The binder, a nanobody, covers a patch made of a helix, a strand near the start of the chain and nearby loops. Its target is a Bet v I/Major latex protein domain-containing protein from Dioscorea.

Target sequence: MVVGGFSEELKSSVSPARLWKAAVSHVHIMLPKISPQFVASMEIVQGDGGVGTIKVITFTHAIKELSVLKIHVDEVDEEKFHYKYSVVEGGNPNYESSSYKYKFEPSEDGGCLCKVSGEYKTIGDYEPTEQEKVLGKEGFLNTFMAIDAYLQANPNECA

Starting binder: EVQLVESGGGVVQPGGSLRLSCAASGSGLTIRLGAWYRQAPGKQRELVALIGNEVFIESADSVKGRFTISRVNAKDTVYLQMNSLRPEDTALYYCYMYIRGESVVEHYWGQGTLVTVSS

This is the structural model for those sequences.
């Protein structure tokens, strides 16, 4: 079993509360609006946003080998802006598990220091290619940066 | 200190073309995401197009098929090719980038370059 992942820190002028709303509590509304080239829809299919919630992302044909991603909410702390989810369907078939975390900390200028990370465990001794590792990391980070960019352009949304 | 420098704006007739460029100044930079926004007089700033990597591209419905965003990492530059321009495309166009410095990814705005489409 091979374990790996990534961590990144991003500074944003958007507040933790706005980022939380767009990236966590209302992501099923926001993501199809922000990334319509890749995201056809996103739905909460079980739960109310708390731990145990199941969310399903349906992709457009722009993503050739993946039509659906199903995630499970593992951790949610609205007071500290901590969020973790695991991929339960549509992830890399060579992974036993993969998960992603957000932690939004207020910064002194009213913005946010965004701590984001991903983690995977492989089935058996499978060694992920560099392309596999980069693709998962960049897909997640590009989506997050697109959300932040959208909020910069639309100051009244998720207010 | 990172600065974004936009160029390529100007006055063009309807149906014409312009290519905007935005270069990041500094050393040791890695562009994570680039974007173009625009703001017409009396209106809110709106996203025109963004590019993360060569496959992660989004654009506004109003410009699909007419505008193409691209990037050349060796030049730390993001481009917007604008074809079939219309009077409603008249606006101040701003470059926006997420750039990784030594340890943290930060976002930056350019000062804007004016595009005027009129006969």
């Amino acid at each position: 079993m091979v374990v790996g992942g990534f961590s990144e820190e991003l500074k944003s002028s958007v507040s933790p509360a706005r980022l939380w709303k767009a990236a966590v509590s209302h992501v099923h509304i926001m993501l199809p609006k922000i990334s319509p080239q890749f995201v056809a829809s996103m739905e909460i299919v079980q739960g109310d946003g708390g731990v145990g919630t199941i969310k399903v992302i349906t992709f457009t044909h722009a993503i050739k080998e993946l039509s659906v991603l199903k995630i499970h909410v593992d951790e949610v702390d609205e007071e500290k802006f901590h969020y973790k989810y695991s991929v339960v369907e549509g992830g890399n078939p060579n992974y036993e598990s993969s998960s992603y975390k957000y932690k939004f900390e207020p910064s002194e200028d009213g913005g946010c220091l965004c701590k984001v990370s991903g983690e995977y465990k492989t089935i058996g001794d499978y060694e992920p290619t560099e392309q596999e590792k980069v693709l998962g990391k960049e897909g997640f980070l590009n989506t997050f940066m697109a959300i932040d960019a959208y909020l910069q352009a639309n100051p009244n949304e998720c207010a | 200190e990172v600065q974004l420098v936009e160029s390529g704006g100007g006055v063009v007739q309807p149906g014409g073309s312009l290519r905007l460029s935005c270069a990041a100044s500094g050393s040791g930079l890695t562009i994570r995401l680039g974007a173009w926004y625009r703001q017409a007089p009396g209106k809110q700033r709106e996203l025109v197009a963004l590019i993360g990597n060569e496959v992660f591209i989004e654009s506004a419905d109003s410009v699909k098929g007419r505008f193409t965003i691209s990037r050349v990492n060796a030049k730390d530059t993001v481009y917007l090719q604008m074809n079939s321009l219309r009077p409603e495309d008249t606006a101040l166009y701003y470059c926006y980038m997420y750039i990784r410095g030594e340890s943290v990814v930060e976002h930056y705005w350019g000062q804007g370059t004016l595009v005027t489409v009129s006969s």

Positions are numbered sequentially along each chain, not by an antibody scheme. Every structure and binding outcome here is computed, and none has been measured. The parent sequence is the best design so far.

## Design 1

The edits are G to L at position 52 (CDR2) and R to Y at position 100 (CDR3). G52 grazes target N142, and R100 forms a salt bridge with target E8. Is this variant predicted to be the better binder?

Prediction: No, far worse. No reliable pose emerges. Tyrosine cannot replace the salt bridge, a plausible cost, but the leucine may also contribute.

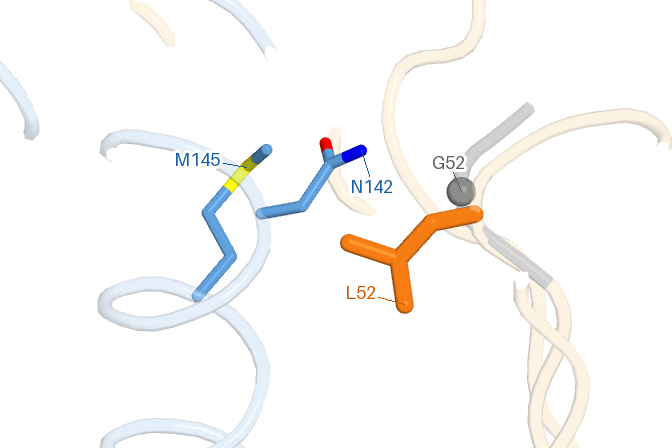
G to L at position 52 near target N142 and M145, with the old side chain gray, the new one orange and target residues blue. Only one of the repeated predictions is pictured each time, with dashes for its possible hydrogen bonds; the discussion ignores those that don't recur across predictions.

## Design 2

The edits, both in CDR2, are G to W at position 52 and I to V at position 57. G52 grazes target N142, and I57 lightly touches target Q37 and F38. Do they weaken predicted binding?

Prediction: Yes, greatly. W52 lies against target F38, N142 and A146, while binder F56 loses N142 and A146. V57 remains peripheral. The bulky tryptophan probably displaces its neighbour.

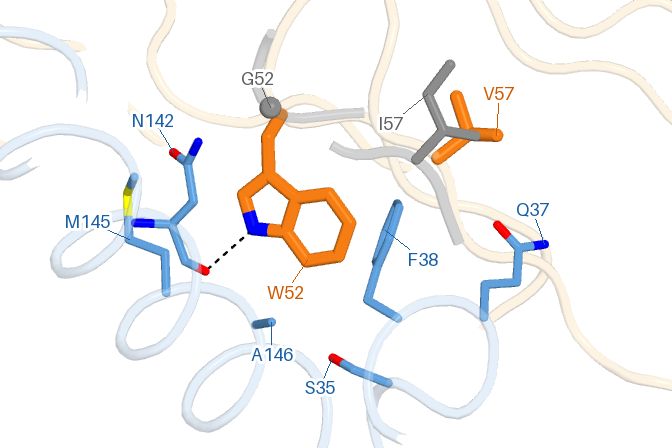
G to W at position 52 and I to V at position 57, near target Q37, F38, N142 and A146.

## Design 3

The edits are R to H at position 32 (CDR1) and F to L at position 56 (CDR2). R32 pairs with target E8 and rests on M145, close to the like-charged K137. F56 covers target F38, N142 and A146. Would this variant be expected to lose grip?

Prediction: Yes, its grip would loosen sharply. The binder cannot be placed with confidence. Histidine is shorter and mostly neutral, and leucine lacks the aromatic face, so either could be responsible.

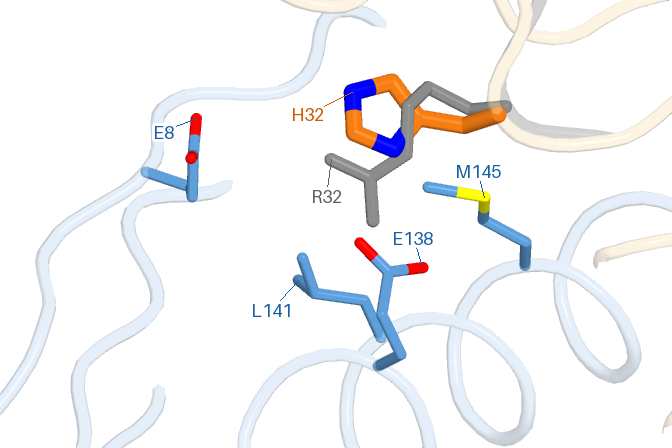
R to H at position 32, near target E8, E138, L141 and M145.

## Design 4

The edits are E to D at position 58 (CDR2) and V to D at position 104 (CDR3). E58 hydrogen-bonds to target S35 and the backbone of Q37, and V104 rests against target L10 and K11. Would the predictions prefer this variant to the parent sequence?

Prediction: No, the parent is modelled to bind far better. The variant has no dependable pose. One possible cause is a negative charge replacing a nonpolar contact on the strand.

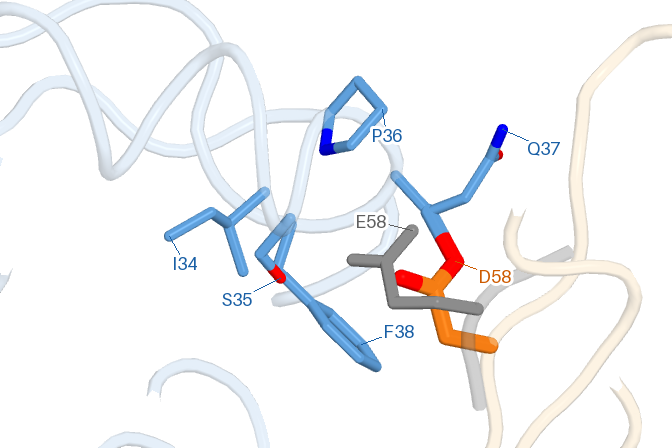
E to D at position 58, beside the target stretch from I34 to F38.

## Design 5

The edits are R to K at position 32 and H to P at position 107 (CDR3). R32 pairs with target E8 and touches M145, near K137. H107 contacts target S12 and hydrogen-bonds to the backbone of S13. Is this variant predicted to bind better?

Prediction: Yes, far better, and it becomes the parent sequence. K32 keeps M145 but leaves both E8 and K137, and P107 meets target K11. Binder Y37 gains packing on target A149 and Q152, and binder Y96 hydrogen-bonds to target D148. Reduced repulsion or a stiffer CDR3 could explain the gain.

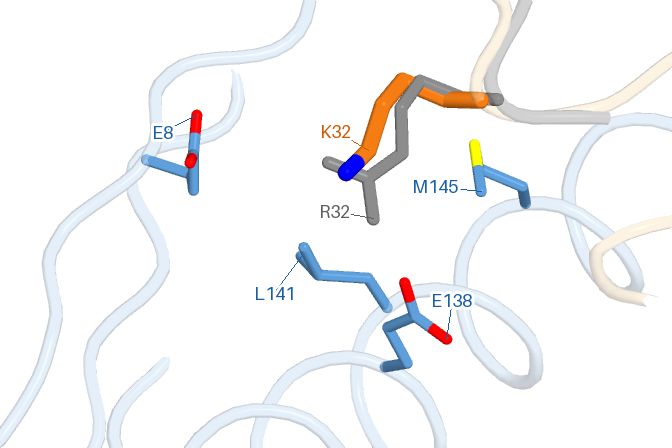
R to K at position 32, with target E8, E138, L141 and M145.

## Design 6

The edits are L to I at position 33 (CDR1) and R to M at position 100. L33 sits on target M145, while R100 pairs with target E8 near K137. Do they make a weaker predicted binder?

Prediction: Yes, much weaker. I33 keeps M145, but M100 only brushes E8, and binder Y37 loses target Q152. As in design 1, removing the positive charge is a likely cost, though the isoleucine may matter too.

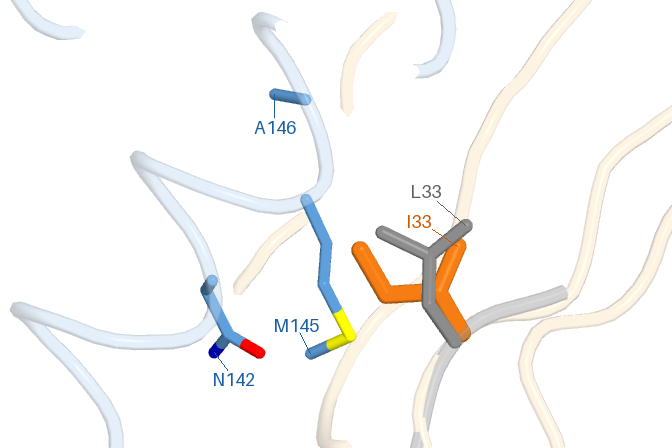
L to I at position 33, near target N142, M145 and A146.

## Design 7

The edits are L to M at position 33 and V to I at position 104. L33 touches target M145, and V104 now lies against target E9 and K11. Would the modelled grip loosen?

Prediction: No, it would tighten, and both edits are carried forward. M33 and I104 keep the same partners, and binder Q44 gains target P155. Flexible methionine and larger isoleucine may fit more snugly, but the contacts do not clearly explain the gain.

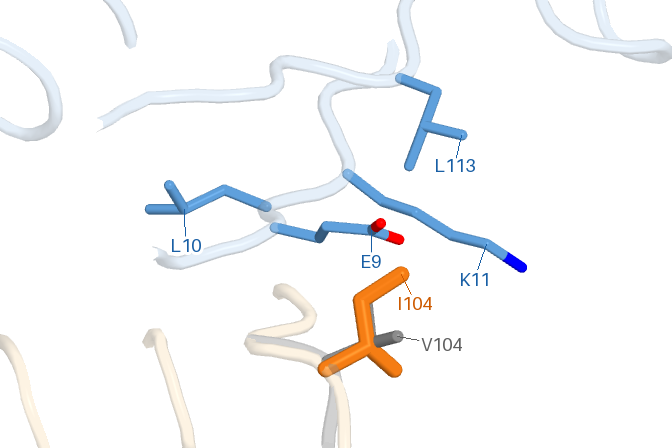
V to I at position 104, with target E9, L10, K11 and L113.

## Design 8

The edits are E to I at position 58 and P to L at position 107. E58 lies along target S35, P36 and Q37, hydrogen-bonding to S35 and the Q37 backbone. P107 touches target K11. Would this variant be favored for engaging the target?

Prediction: No, the parent's computed binding is far better. I58 touches S35 and F38 without hydrogen bonds, and L107 turns to target Q152. Binder Y37 loses its packing on target A149 and Q152. Leucine may intrude there, and the lost polar contacts may add to the cost.

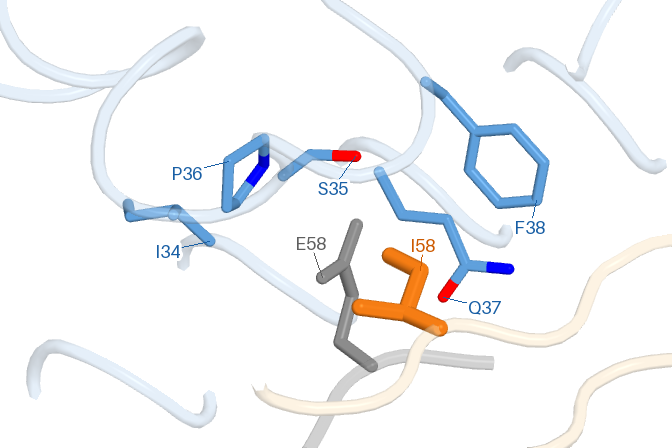
E to I at position 58, near target S35, P36, Q37 and F38.

## Design 9

The edits are F to L at position 56 and E to L at position 106 (CDR3). F56 spans target F38, N142 and A146, and E106 rests on target K11. Is this variant predicted to be the better binder?

Prediction: No, far worse. L56 no longer reaches A146, and binder framework contacts with target Q152 and P155 disappear. L106 still touches K11 but offers no opposite charge. Together with design 3, this suggests that position 56 needs the broad ring, though neither design isolates it.

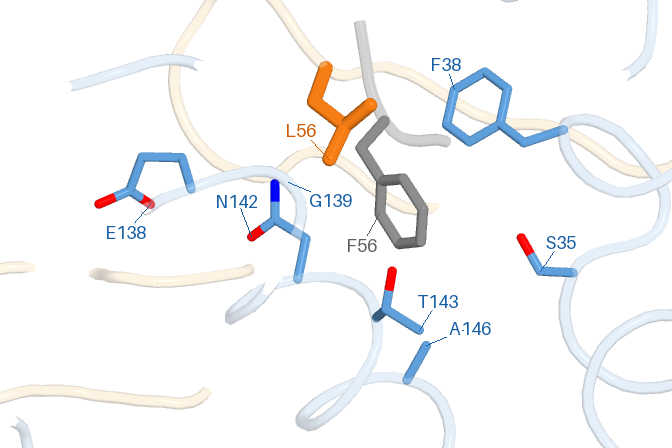
F to L at position 56, with target residues including F38, N142 and A146.

## Design 10

The edits, both in CDR3, are Y to F at position 96 and I to D at position 104. Y96 hydrogen-bonds to target D148 and Q152, and I104 lies on target E9 and K11. Do they weaken predicted binding?

Prediction: Yes, by a wide margin. F96 touches target A149 but lacks the hydroxyl for those bonds. D104 forms a salt bridge with K11 yet sits near the like-charged E9. The new ion pair probably cannot offset the repulsion and lost hydrogen bonds.

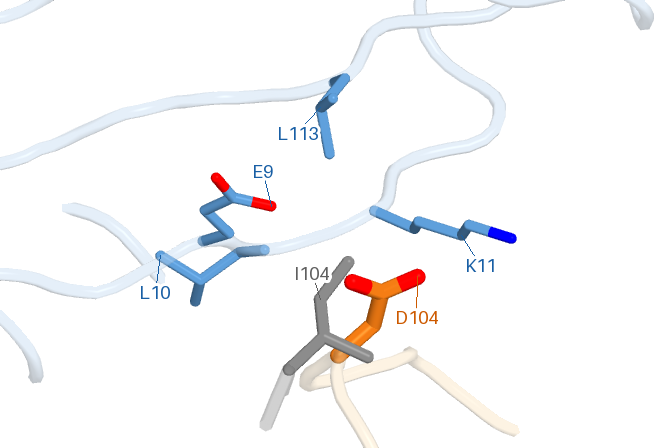
I to D at position 104, near target E9, L10 and K11.

## Design 11

The edits are L to P at position 50 (CDR2) and P to A at position 107. L50 contacts target A146, and P107 contacts target K11. Would this variant be expected to lose grip?

Prediction: Yes, a great deal of it. The binder shifts, P50 meets target F38, and A107 only grazes the target. Binder K32 leaves target M145, and binder Y37 loses its bond to the target's A149 backbone. Proline may distort the strand at position 50, while its removal may loosen CDR3.

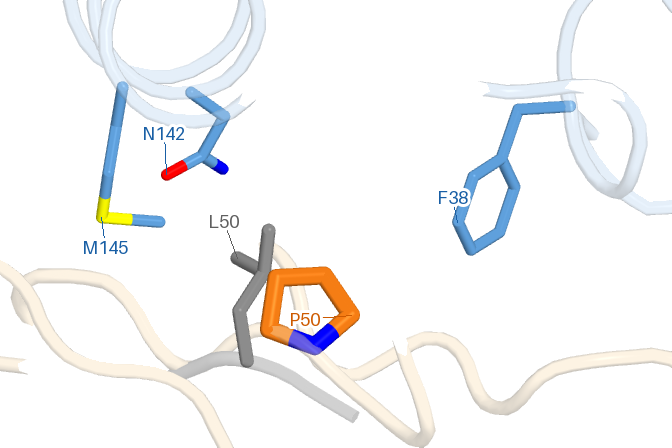
L to P at position 50, with the old binder laid onto the new pose near target F38, N142 and M145.

## Design 12

The edits are G to I at position 52 and Y to F at position 98 (CDR3). G52 grazes target N142. Y98 rests on target M145 and D148, hydrogen-bonding to D148 and the K11 backbone. Would the predictions prefer this variant?

Prediction: Yes, it is modelled to bind better and becomes the parent sequence. I52 settles on N142 and M145, and F98 lies against target L10, M145 and D148. Binder R45 gains hydrogen bonding to target Q152, while binder E58 loses its bond to target S35. Better nonpolar packing around M145 seems to outweigh the lost bonds, though neither edit can be credited alone.

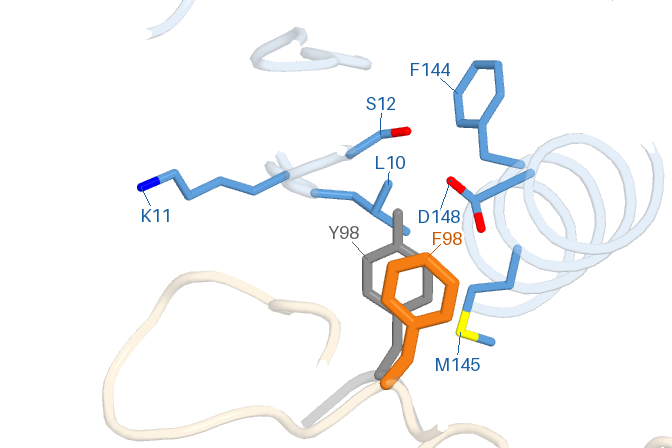
Y to F at position 98, with target residues including L10, K11, M145 and D148.

## Design 13

The edits are K to E at position 32 and F to Q at position 98. K32 now forms a salt bridge with target E138 and touches M145. F98 contacts target L10, M145 and D148. Is this variant predicted to bind better?

Prediction: No, far worse. E32 keeps M145 but loses the salt bridge. Q98 hydrogen-bonds to D148 without the ring's packing, and binder M33 loses M145 and A149. Reversing a charge and thinning the nonpolar cluster probably both hurt.

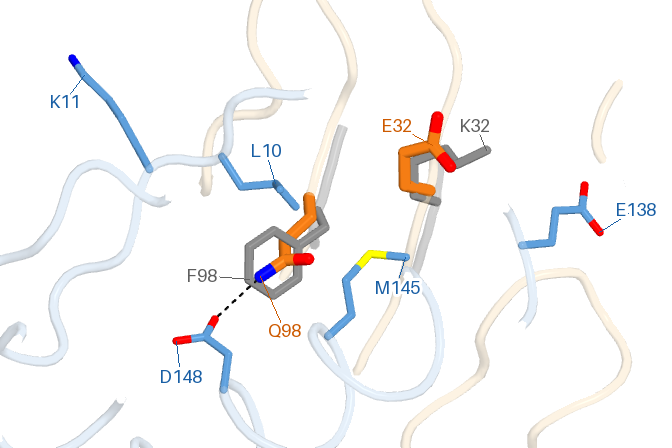
F to Q at position 98 and K to E at position 32, near target L10, E138, M145 and D148.

## Design 14

The edits are I to L at position 57 and E to D at position 58. In this parent, I57 only brushes target Q37, and E58 only brushes target I34, S35 and Q37. Do they make a weaker predicted binder?

Prediction: No, computed binding is about the same, and the parent stays. The L57 backbone hydrogen-bonds to Q37, which D58 grazes. These positions now seem peripheral enough to accept conservative changes. That points toward D104 as the problem in design 4, although its parent differed.

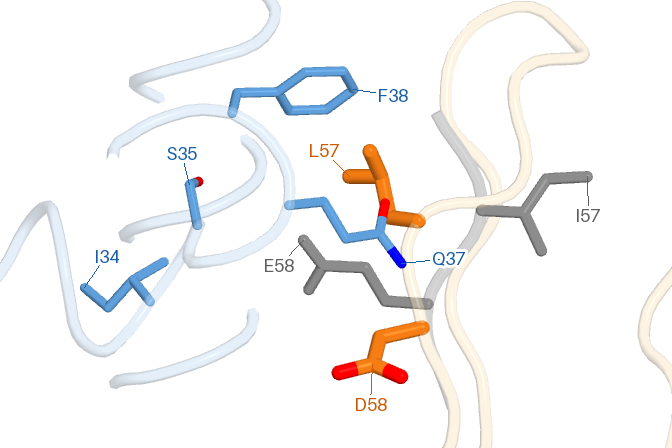
E to D at position 58 and I to L at position 57, near target I34, S35, Q37 and F38.

## Design 15

The edits, both in CDR3, are F to P at position 98 and V to I at position 105. F98 contacts target L10, M145 and D148. V105 makes backbone hydrogen bonds with target E9 and K11 and touches L10 and L141. Would the modelled grip loosen?

Prediction: Yes, sharply. P98 retains only M145, while I105 keeps the backbone pairing and L10 but loses L141. Binder framework contacts with target Q152 and A153 also fall away. Replacing the aromatic ring with a small, backbone-constraining proline is the likelier cause.

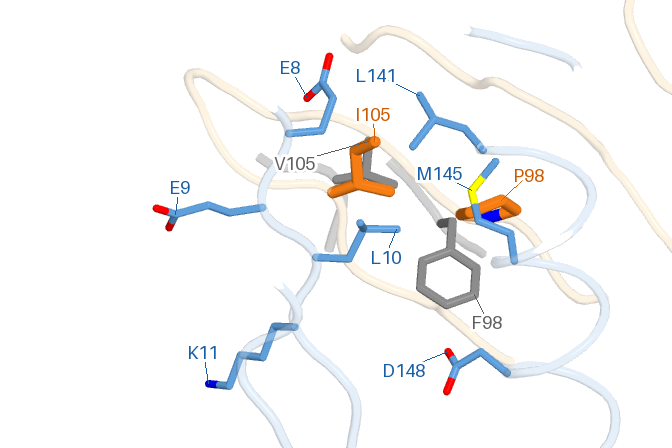
V to I at position 105 and F to P at position 98, near target L10, L141, M145 and D148.

## What the target wants

Design 12 is the best overall, with a confidently modelled interface and far better predicted binding than the start. It carries K32, M33, I52, F98, I104 and P107 as its changes.

Final binder: EVQLVESGGGVVQPGGSLRLSCAASGSGLTIKMGAWYRQAPGKQRELVALIINEVFIESADSVKGRFTISRVNAKDTVYLQMNSLRPEDTALYYCYMFIRGESIVEPYWGQGTLVTVSS

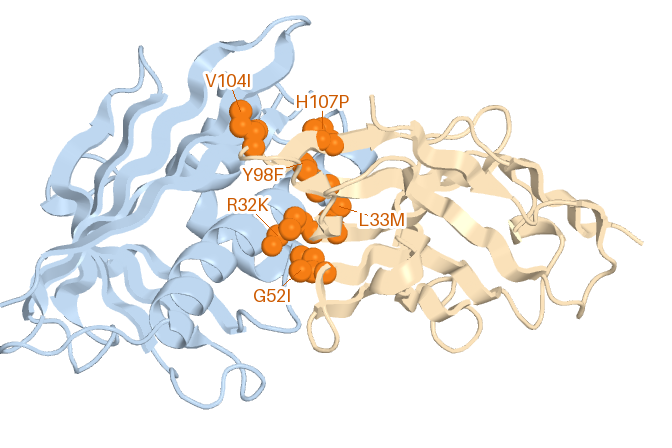
The final complex, with the target pale blue, the binder pale orange and side chains that differ from the start as orange spheres.

Since edits always come in pairs, individual preferences are inferences. The predictions favor nonpolar cover for target M145, from binder M33, I52 and an aromatic ring at position 98, with binder F56 against target F38 and N142. Along the target's strand, they favor V105 pairing backbone to backbone, I104 beside it and P107 on target K11.

Around this core, they favor positive charges at binder positions 32 and 100, facing target E138 and E8. The hydroxyl of binder Y96 serves target D148 and Q152, while framework Y37, Q44 and R45 hold the end of the helix. Binder positions 57 and 58 appear to tolerate conservative edits in the final design.

The predictions argue against aspartate at binder position 104, tryptophan at 52, proline at 50, loss of the rings at 56 or 98, replacement of P107, and loss of the positive charge at 32 or 100.